# Designing a minibinder against ribosomal protein bL17

The target is large ribosomal subunit protein bL17 from Metamycoplasma arthritidis.

Target sequence: MANPKQVFRRNTEWWNHVERSLVTDLLIHGEIKTTLERAKRIKSKAEKMITLGKLNTLASRRQALKYLRLIPSKVANKDSVQYLFDTIAPKYKNRAGGYTRIIKIQNRAGDNAKMALIQLV

Starting binder: SDEEELLDLVLSFQDNMERIKKELSDEDITPEEVKRLKREFRRTMRKFRRKLREFKKKVDGDLDRLIKQIEEVMEFYRNNVIELFRKAQ

A model of the two together, with the target as the first chain:
Amino acid sequence: MANPKQVFRRNTEWWNHVERSLVTDLLIHGEIKTTLERAKRIKSKAEKMITLGKLNTLASRRQALKYLRLIPSKVANKDSVQYLFDTIAPKYKNRAGGYTRIIKIQNRAGDNAKMALIQLV
Amino acid sequence: SDEEELLDLVLSFQDNMERIKKELSDEDITPEEVKRLKREFRRTMRKFRRKLREFKKKVDGDLDRLIKQIEEVMEFYRNNVIELFRKAQ
């Protein structure tokens, strides 16, 4: 049985893992469907990652590599981190912010959860 | 630290693989350039695999997940570059 401190850290780490996966998926696919709550939570992180990509320094690449899930993408023909820096961030060279948008969609049938699309703009 | 060293190793590997891919995609590439890139690719893969094995022996916990992700990406780049060598023949 894990001690209370370890359980608390694991719950926080679990959510950070889920958040990182959602942000990574958003960047790779350009759009994801998730709960409205999760879309709101990841919006700022996704935009922060795009800002790091625009800075494009060694430090910003390290930060992105620490945060994003490092996964291959056959569509991008690159890994997730390289795709952010080489392809995604350059698209926003002339935009100061607001790189994502949230669109409310139909609630999920089973539990009536509020759902959303979050998209790269 | 061990994490920073691993991150730098990954960044160097990524840069090397992307450069090899870019050079192999050059329409004017010569057979001698292909041969040189093939040697460089093999050396890069050998070095990276060795470094990863060393990290797997000395790190535990938080880095295991990252190392697994790195291995998947390494195999992705390997297959991707091998296909480019095949097309350059």

All structures and binding effects here are computed predictions; none is a laboratory measurement.

## E18M and V73A

The binder's Glu18 forms a salt bridge with target Lys78, while its Val73 rests against target Leu70, Ile71 and Asp79. Would E18M with V73A be expected to raise or lower binding?

Lower it sharply, most likely. No reliable binding arrangement emerges. Alanine may leave a hydrophobic gap, though the two mutations cannot be judged separately.

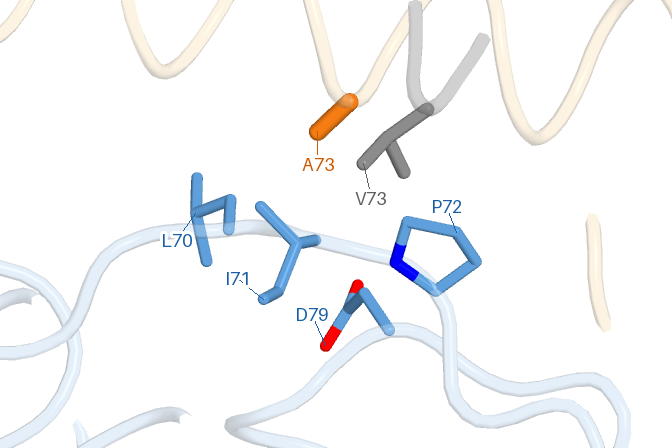
V73A near target Leu70, Ile71 and Asp79, with the old side chain gray, the new one orange and target residues blue. Each close-up shows one of several predicted models, with close polar atoms joined by dashes; only those that persist from model to model count as bonds in the text.

## E3D

Binder Glu3 only grazes target Lys66. Is the E3D variant predicted to be stronger or weaker than the starting design?

Much weaker, and its placement is uncertain. Aspartate keeps the charge, and so faint a contact does not explain the drop.

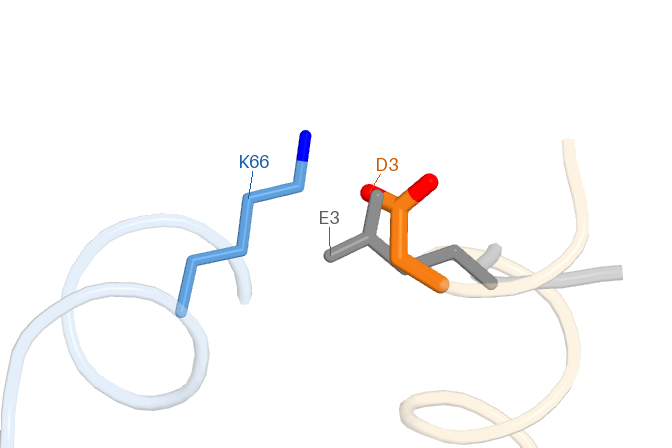
E3D overlaid on the earlier pose, beside target Lys66.

## Q69S and N80G

Binder Gln69 lies against target Leu70 and hydrogen-bonds to its backbone; binder Asn80 hydrogen-bonds to target Asn77. Does modelled binding improve with Q69S and N80G?

No, it is far worse, with no dependable docking. Serine may be too short, while glycine lacks a side chain and can loosen a helix. Either could be responsible.

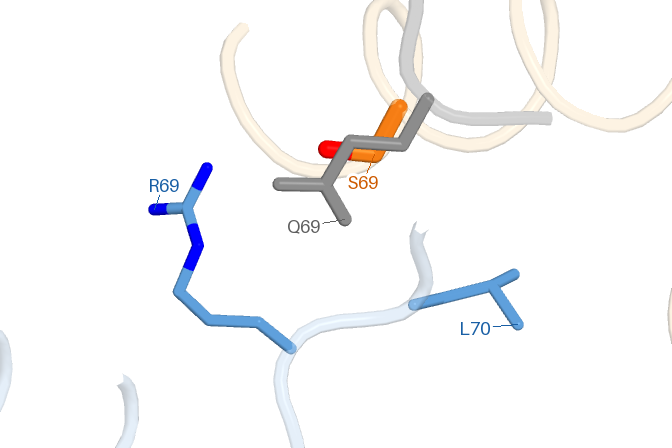
Q69S near target Arg69 and Leu70.

## L11W

Binder Leu11 nestles against target Arg61 and Leu65. Would L11W be expected to raise or lower binding?

Lower it greatly, leaving the complex ill-defined. Tryptophan's double ring is probably too bulky for this spot on the target helix.

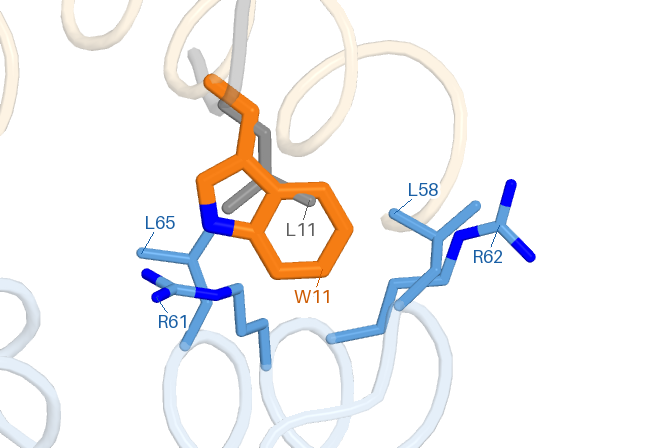
L11W overlaid on the earlier pose, near target Arg61, Arg62 and Leu65.

## K21M

Binder Lys21 hydrogen-bonds to the backbone of target Asn77. Which better describes the K21M variant in prediction, a stronger binder or a weaker one?

A far weaker one, without a trustworthy fit. Methionine is nearly as long but cannot donate a hydrogen bond, which likely matters here.

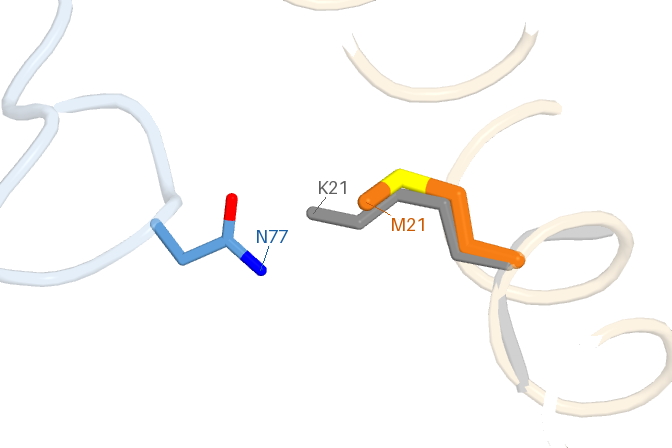
K21M overlaid on the earlier pose, beside target Asn77.

## I70F

Binder Ile70 brushes target Leu70. Is the binder predicted to bind better with I70F?

No, worse. The phenylalanine finds no lasting contact. Binder Glu3 gains a salt bridge with target Lys66, but binder Val73 loses target Ile71 and Asp79, suggesting that the ring disturbs nearby packing.

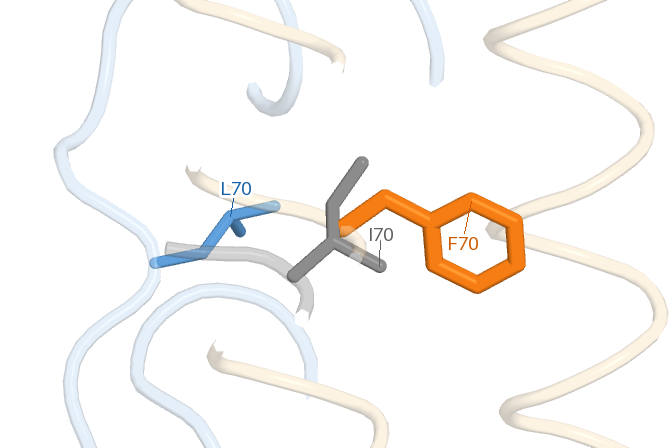
I70F beside target Leu70.

## L7K and F76V

Binder Leu7 sits against target Leu65 and Lys66, and binder Phe76 covers target Pro72, Asn77 and Lys78. Would L7K with F76V be expected to raise or lower binding?

Lower it, most likely, and the binder's position becomes unclear. Lysine brings positive charge to a basic patch and valine covers less surface, so both are plausible causes.

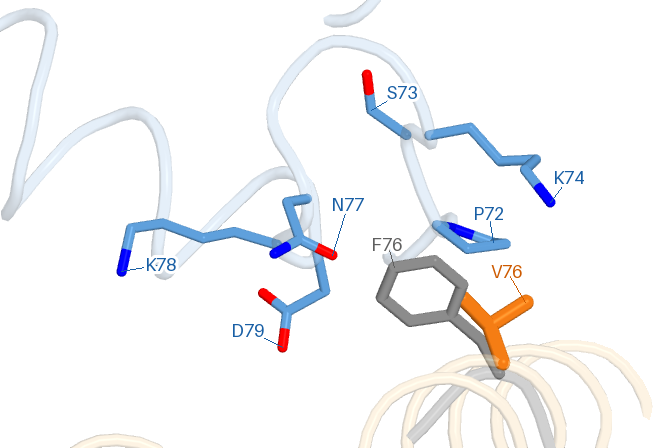
F76V overlaid on the earlier pose, near target Pro72, Asn77 and Lys78.

## K21R

Binder Lys21 reaches the backbone of target Asn77 with a hydrogen bond. Is the K21R variant predicted to be stronger or weaker than the starting design?

Much stronger, so it becomes the current lead. Arginine keeps the bond despite lying near the like-charged target Lys78. Binder Tyr77 now meets Lys78 and binder Arg65 meets target His17, although binder Glu18 loses its salt bridge and binder Gln14 its bond to target Gln82. Arginine's longer reach and broad hydrogen-bonding tip may seat the binder better.

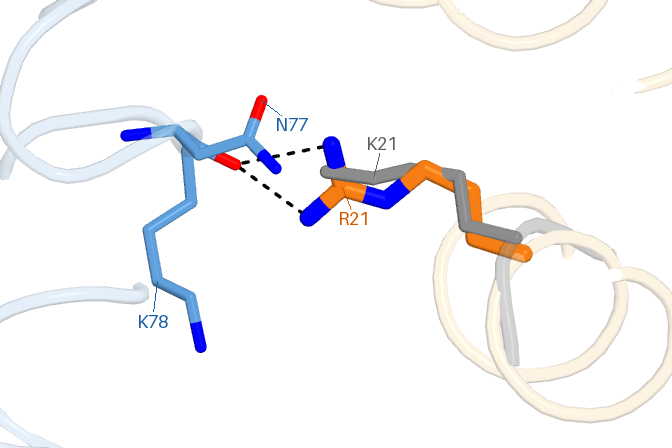
K21R near target Asn77 and Lys78.

## L7I and R21M

Binder Leu7 contacts target Leu65 and Lys66, and binder Arg21 bonds to the target's Asn77 backbone. Does modelled binding improve on the current lead with L7I and R21M?

No, it is far worse. The binder docks differently, with its Ile7 against target Leu55, Ser60 and Gln63 and its Met21 making no persistent contact. Methionine's earlier result makes the lost hydrogen bond the likelier cause.

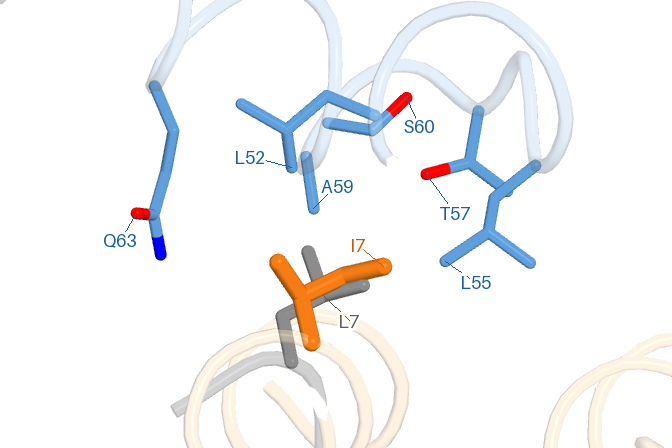
L7I near target Leu55, Ser60 and Gln63, with the previous binder overlaid on the variant's pose.

## R21Q

Binder Arg21 bonds to the target's Asn77 backbone, close to target Lys78. Would R21Q be expected to raise or lower binding?

Lower it steeply, with no convincing complex. Glutamine can donate hydrogen bonds, but is shorter and uncharged, and may not reach.

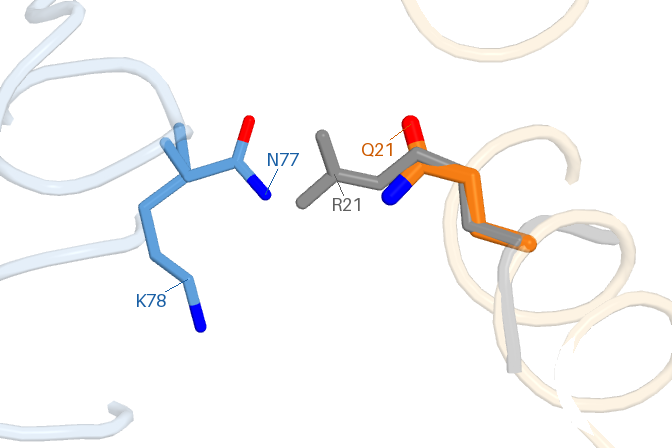
R21Q overlaid on the earlier pose, near target Asn77 and Lys78.

## Q14F

Binder Gln14 hydrogen-bonds to target Asp79 and leans on target Gln82. Is the Q14F variant predicted to be stronger or weaker than the current lead?

Far weaker, and it cannot be placed reliably. Phenylalanine offers no hydrogen bond and probably crowds this polar site.

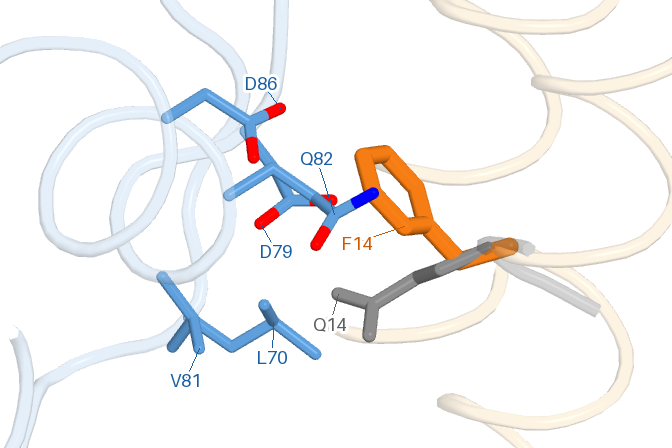
Q14F overlaid on the earlier pose, near target Asp79 and Gln82.

## Y77N

Binder Tyr77 lies against target Lys78 and Asp79, hydrogen-bonding to both the side chain and backbone of Asp79. Is binding predicted to be better with Y77N?

No, much worse, with the docking unresolved. Asparagine is polar, but presumably too short to replace either the ring's packing or the hydroxyl's bonds.

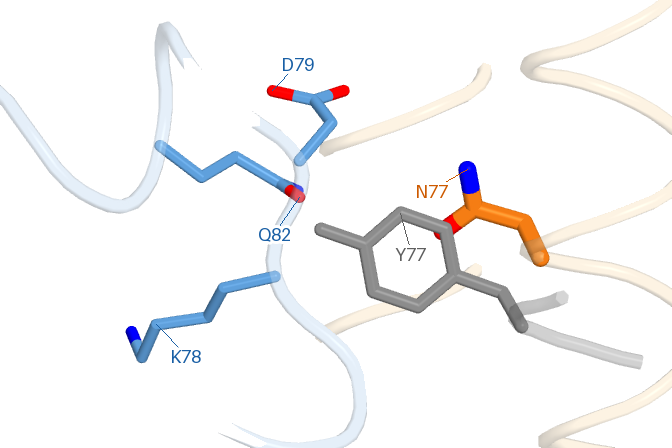
Y77N near target Lys78 and Asp79.

## Q14V

Binder Gln14 contacts target Gln82 and bonds to target Asp79. Would Q14V be expected to raise or lower binding?

Lower it, most likely. Valine still touches Gln82 but cannot bond to Asp79. Binder Val10 also loses target Leu65, and binder Tyr77 loses target Lys78. Alongside Q14F, this suggests the position needs a hydrogen-bond donor.

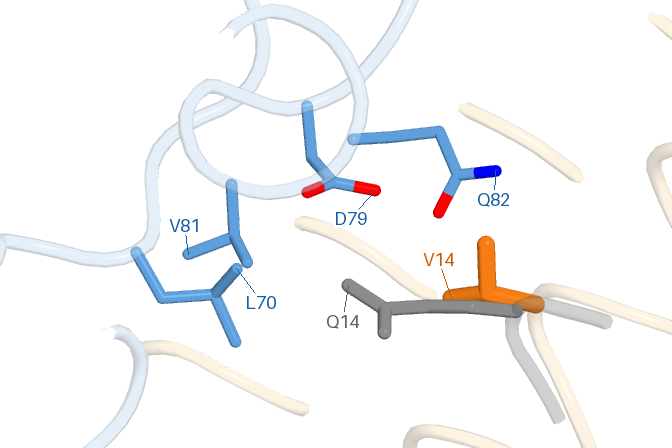
Q14V near target Asp79 and Gln82.

## E18R and Y77F

Binder Glu18 sits near the like-charged target Asp86, while binder Tyr77 touches target Lys78 and bonds to target Asp79. With E18R and Y77F, is the predicted binder stronger or weaker?

Far weaker, with no clear bound arrangement. Phenylalanine lacks the bonding hydroxyl, and arginine could repel target Lys78; this step cannot separate the effects.

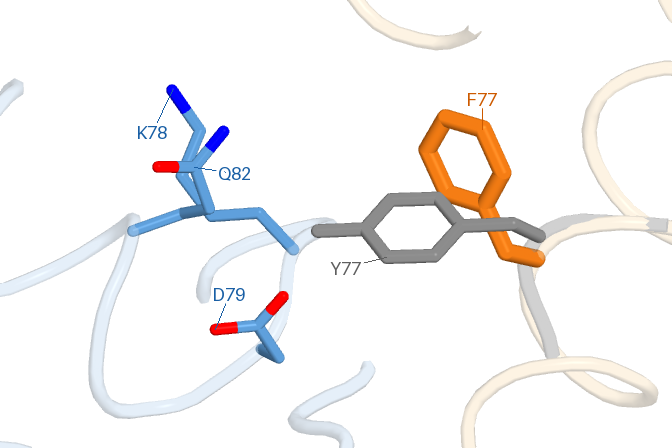
Y77F overlaid on the earlier pose, near target Lys78 and Asp79.

## E18M and Q69E

Binder Glu18 lies near target Asp86, and binder Gln69 touches target Leu70 and bonds to its backbone. Does modelled binding improve with E18M and Q69E?

Yes, and this variant becomes the current lead. Binder Glu69 keeps those contacts and adds packing and a salt bridge with target Arg69. Binder Met18 only skims target Lys78 and Gln82, while binder Gln14 regains its bond to Gln82. The new charge pair and the relief of repulsion near Asp86 may both help. Since E18M is tolerated here, V73A looks more suspect in the first step, though the background differs.

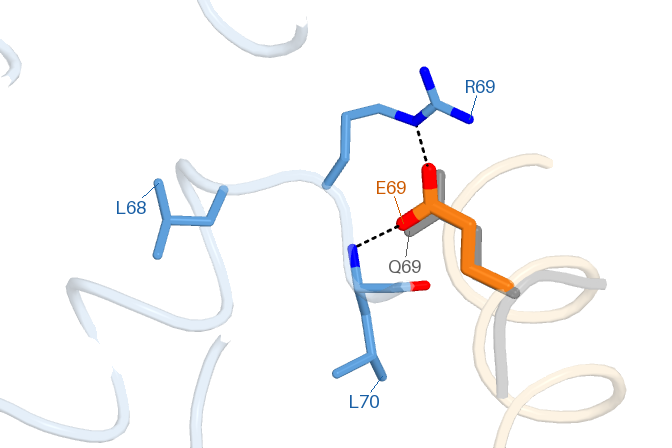
Q69E near target Arg69 and Leu70.

## R21Q with Met18 and Glu69 in place

In the current lead, binder Arg21 both rests on target Asn77 and bonds to its backbone. Would R21Q now be expected to raise or lower binding?

Lower it, most likely. Glutamine makes only glancing contact with Asn77, and binder Tyr77 loses target Lys78. Reach again seems to matter.

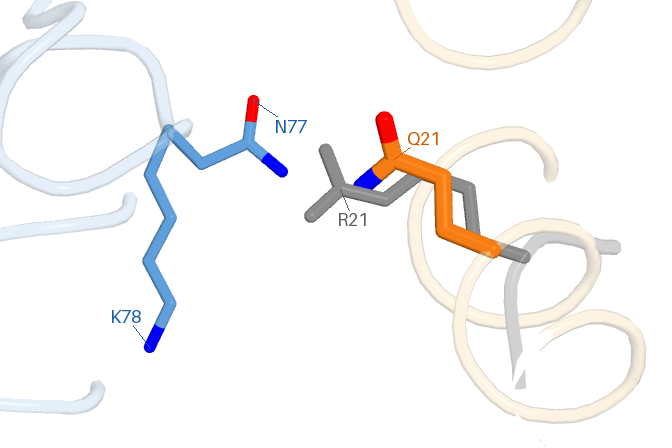
R21Q beside target Asn77 and Lys78.

## L11E

Binder Leu11 presses against target Arg61 and Leu65. Is the L11E variant predicted to be stronger or weaker than the current lead?

Much weaker, and its docking is doubtful. Despite the target's nearby arginines, this spot seems to need a leucine-sized hydrophobic group more than an opposite charge.

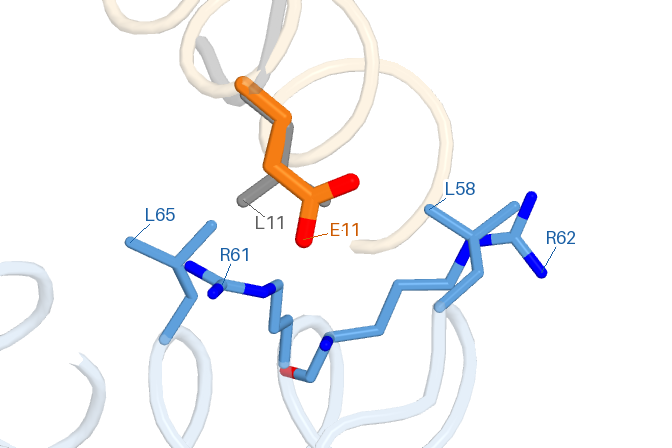
L11E overlaid on the earlier pose, near target Arg61, Arg62 and Leu65.

## N80V

Binder Asn80 hydrogen-bonds to target Asn77. Is the binder predicted to bind better with N80V?

No, worse. Valine scarcely reaches Asn77, and losing the bond between the two amides is the likely cost.

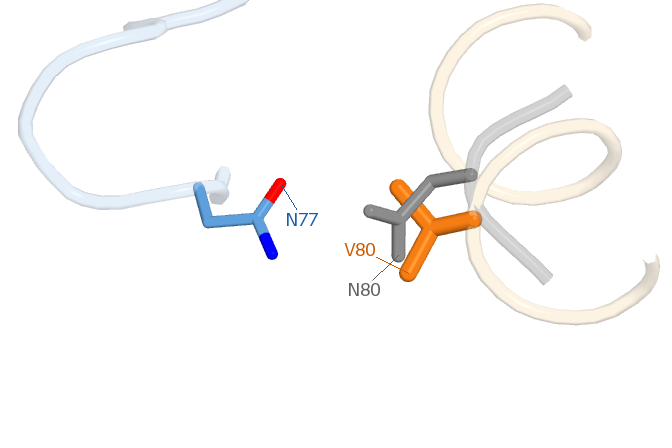
N80V beside target Asn77.

## L7I

Binder Leu7 fits against target Leu65 and Lys66. Would L7I alone be expected to raise or lower binding?

Neither; it would likely leave binding about unchanged, and the current lead stays. Isoleucine keeps both contacts and adds target Arg62. Binder Glu4 gains a salt bridge with target Lys66, while binder Leu11 loses target Arg61, so the changes may cancel. This tolerance further implicates R21M in the earlier pairing.

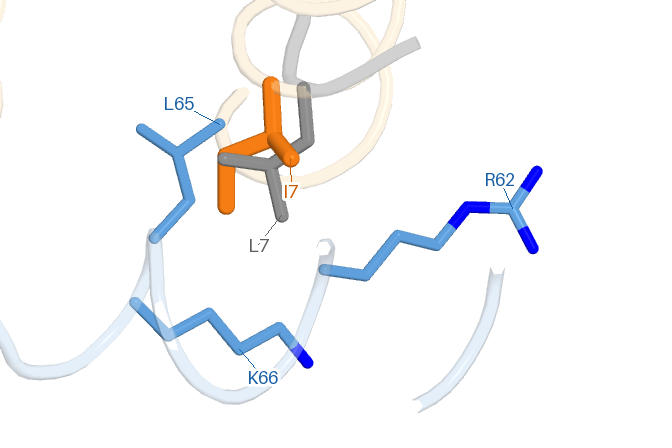
L7I near target Arg62, Leu65 and Lys66.

## The resulting design

The best design carries K21R, E18M and Q69E. It is predicted to bind far better than the starting design, through a confidently modelled interface.

Final binder: SDEEELLDLVLSFQDNMMRIRKELSDEDITPEEVKRLKREFRRTMRKFRRKLREFKKKVDGDLDRLIKEIEEVMEFYRNNVIELFRKAQ

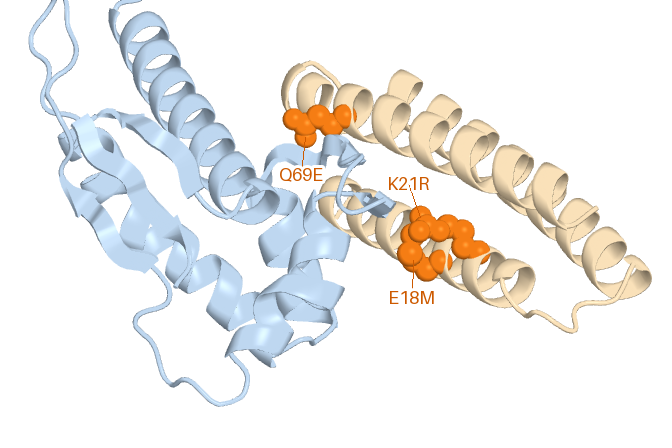
The whole final complex, with the target pale blue, the binder pale orange and side chains that differ from the start as orange spheres.

## What this target wants

Around target Arg61 to Lys66, the predictions favor medium-sized aliphatic side chains on the binder's first helix: leucine at 11, and leucine or isoleucine at 7. Binder Val10 adds packing, and binder Asp8 pairs with target Arg62.

Around target Asn77 to Gln82, they favor hydrogen-bonding side chains of the right length: binder Gln14 and Tyr77 for target Asp79, and binder Arg21 and Asn80 for target Asn77. Binder Val73 and Phe76 supply packing, and binder Glu69 complements target Arg69, though these three positions were changed only in pairs. The same caveat applies to binder Met18.

On the binder, the predictions argue against tryptophan or glutamate at 11, phenylalanine at 70, nonpolar replacements at 14, 21 and 80, shorter side chains at 21 and 77, and, for unclear reasons, aspartate at 3.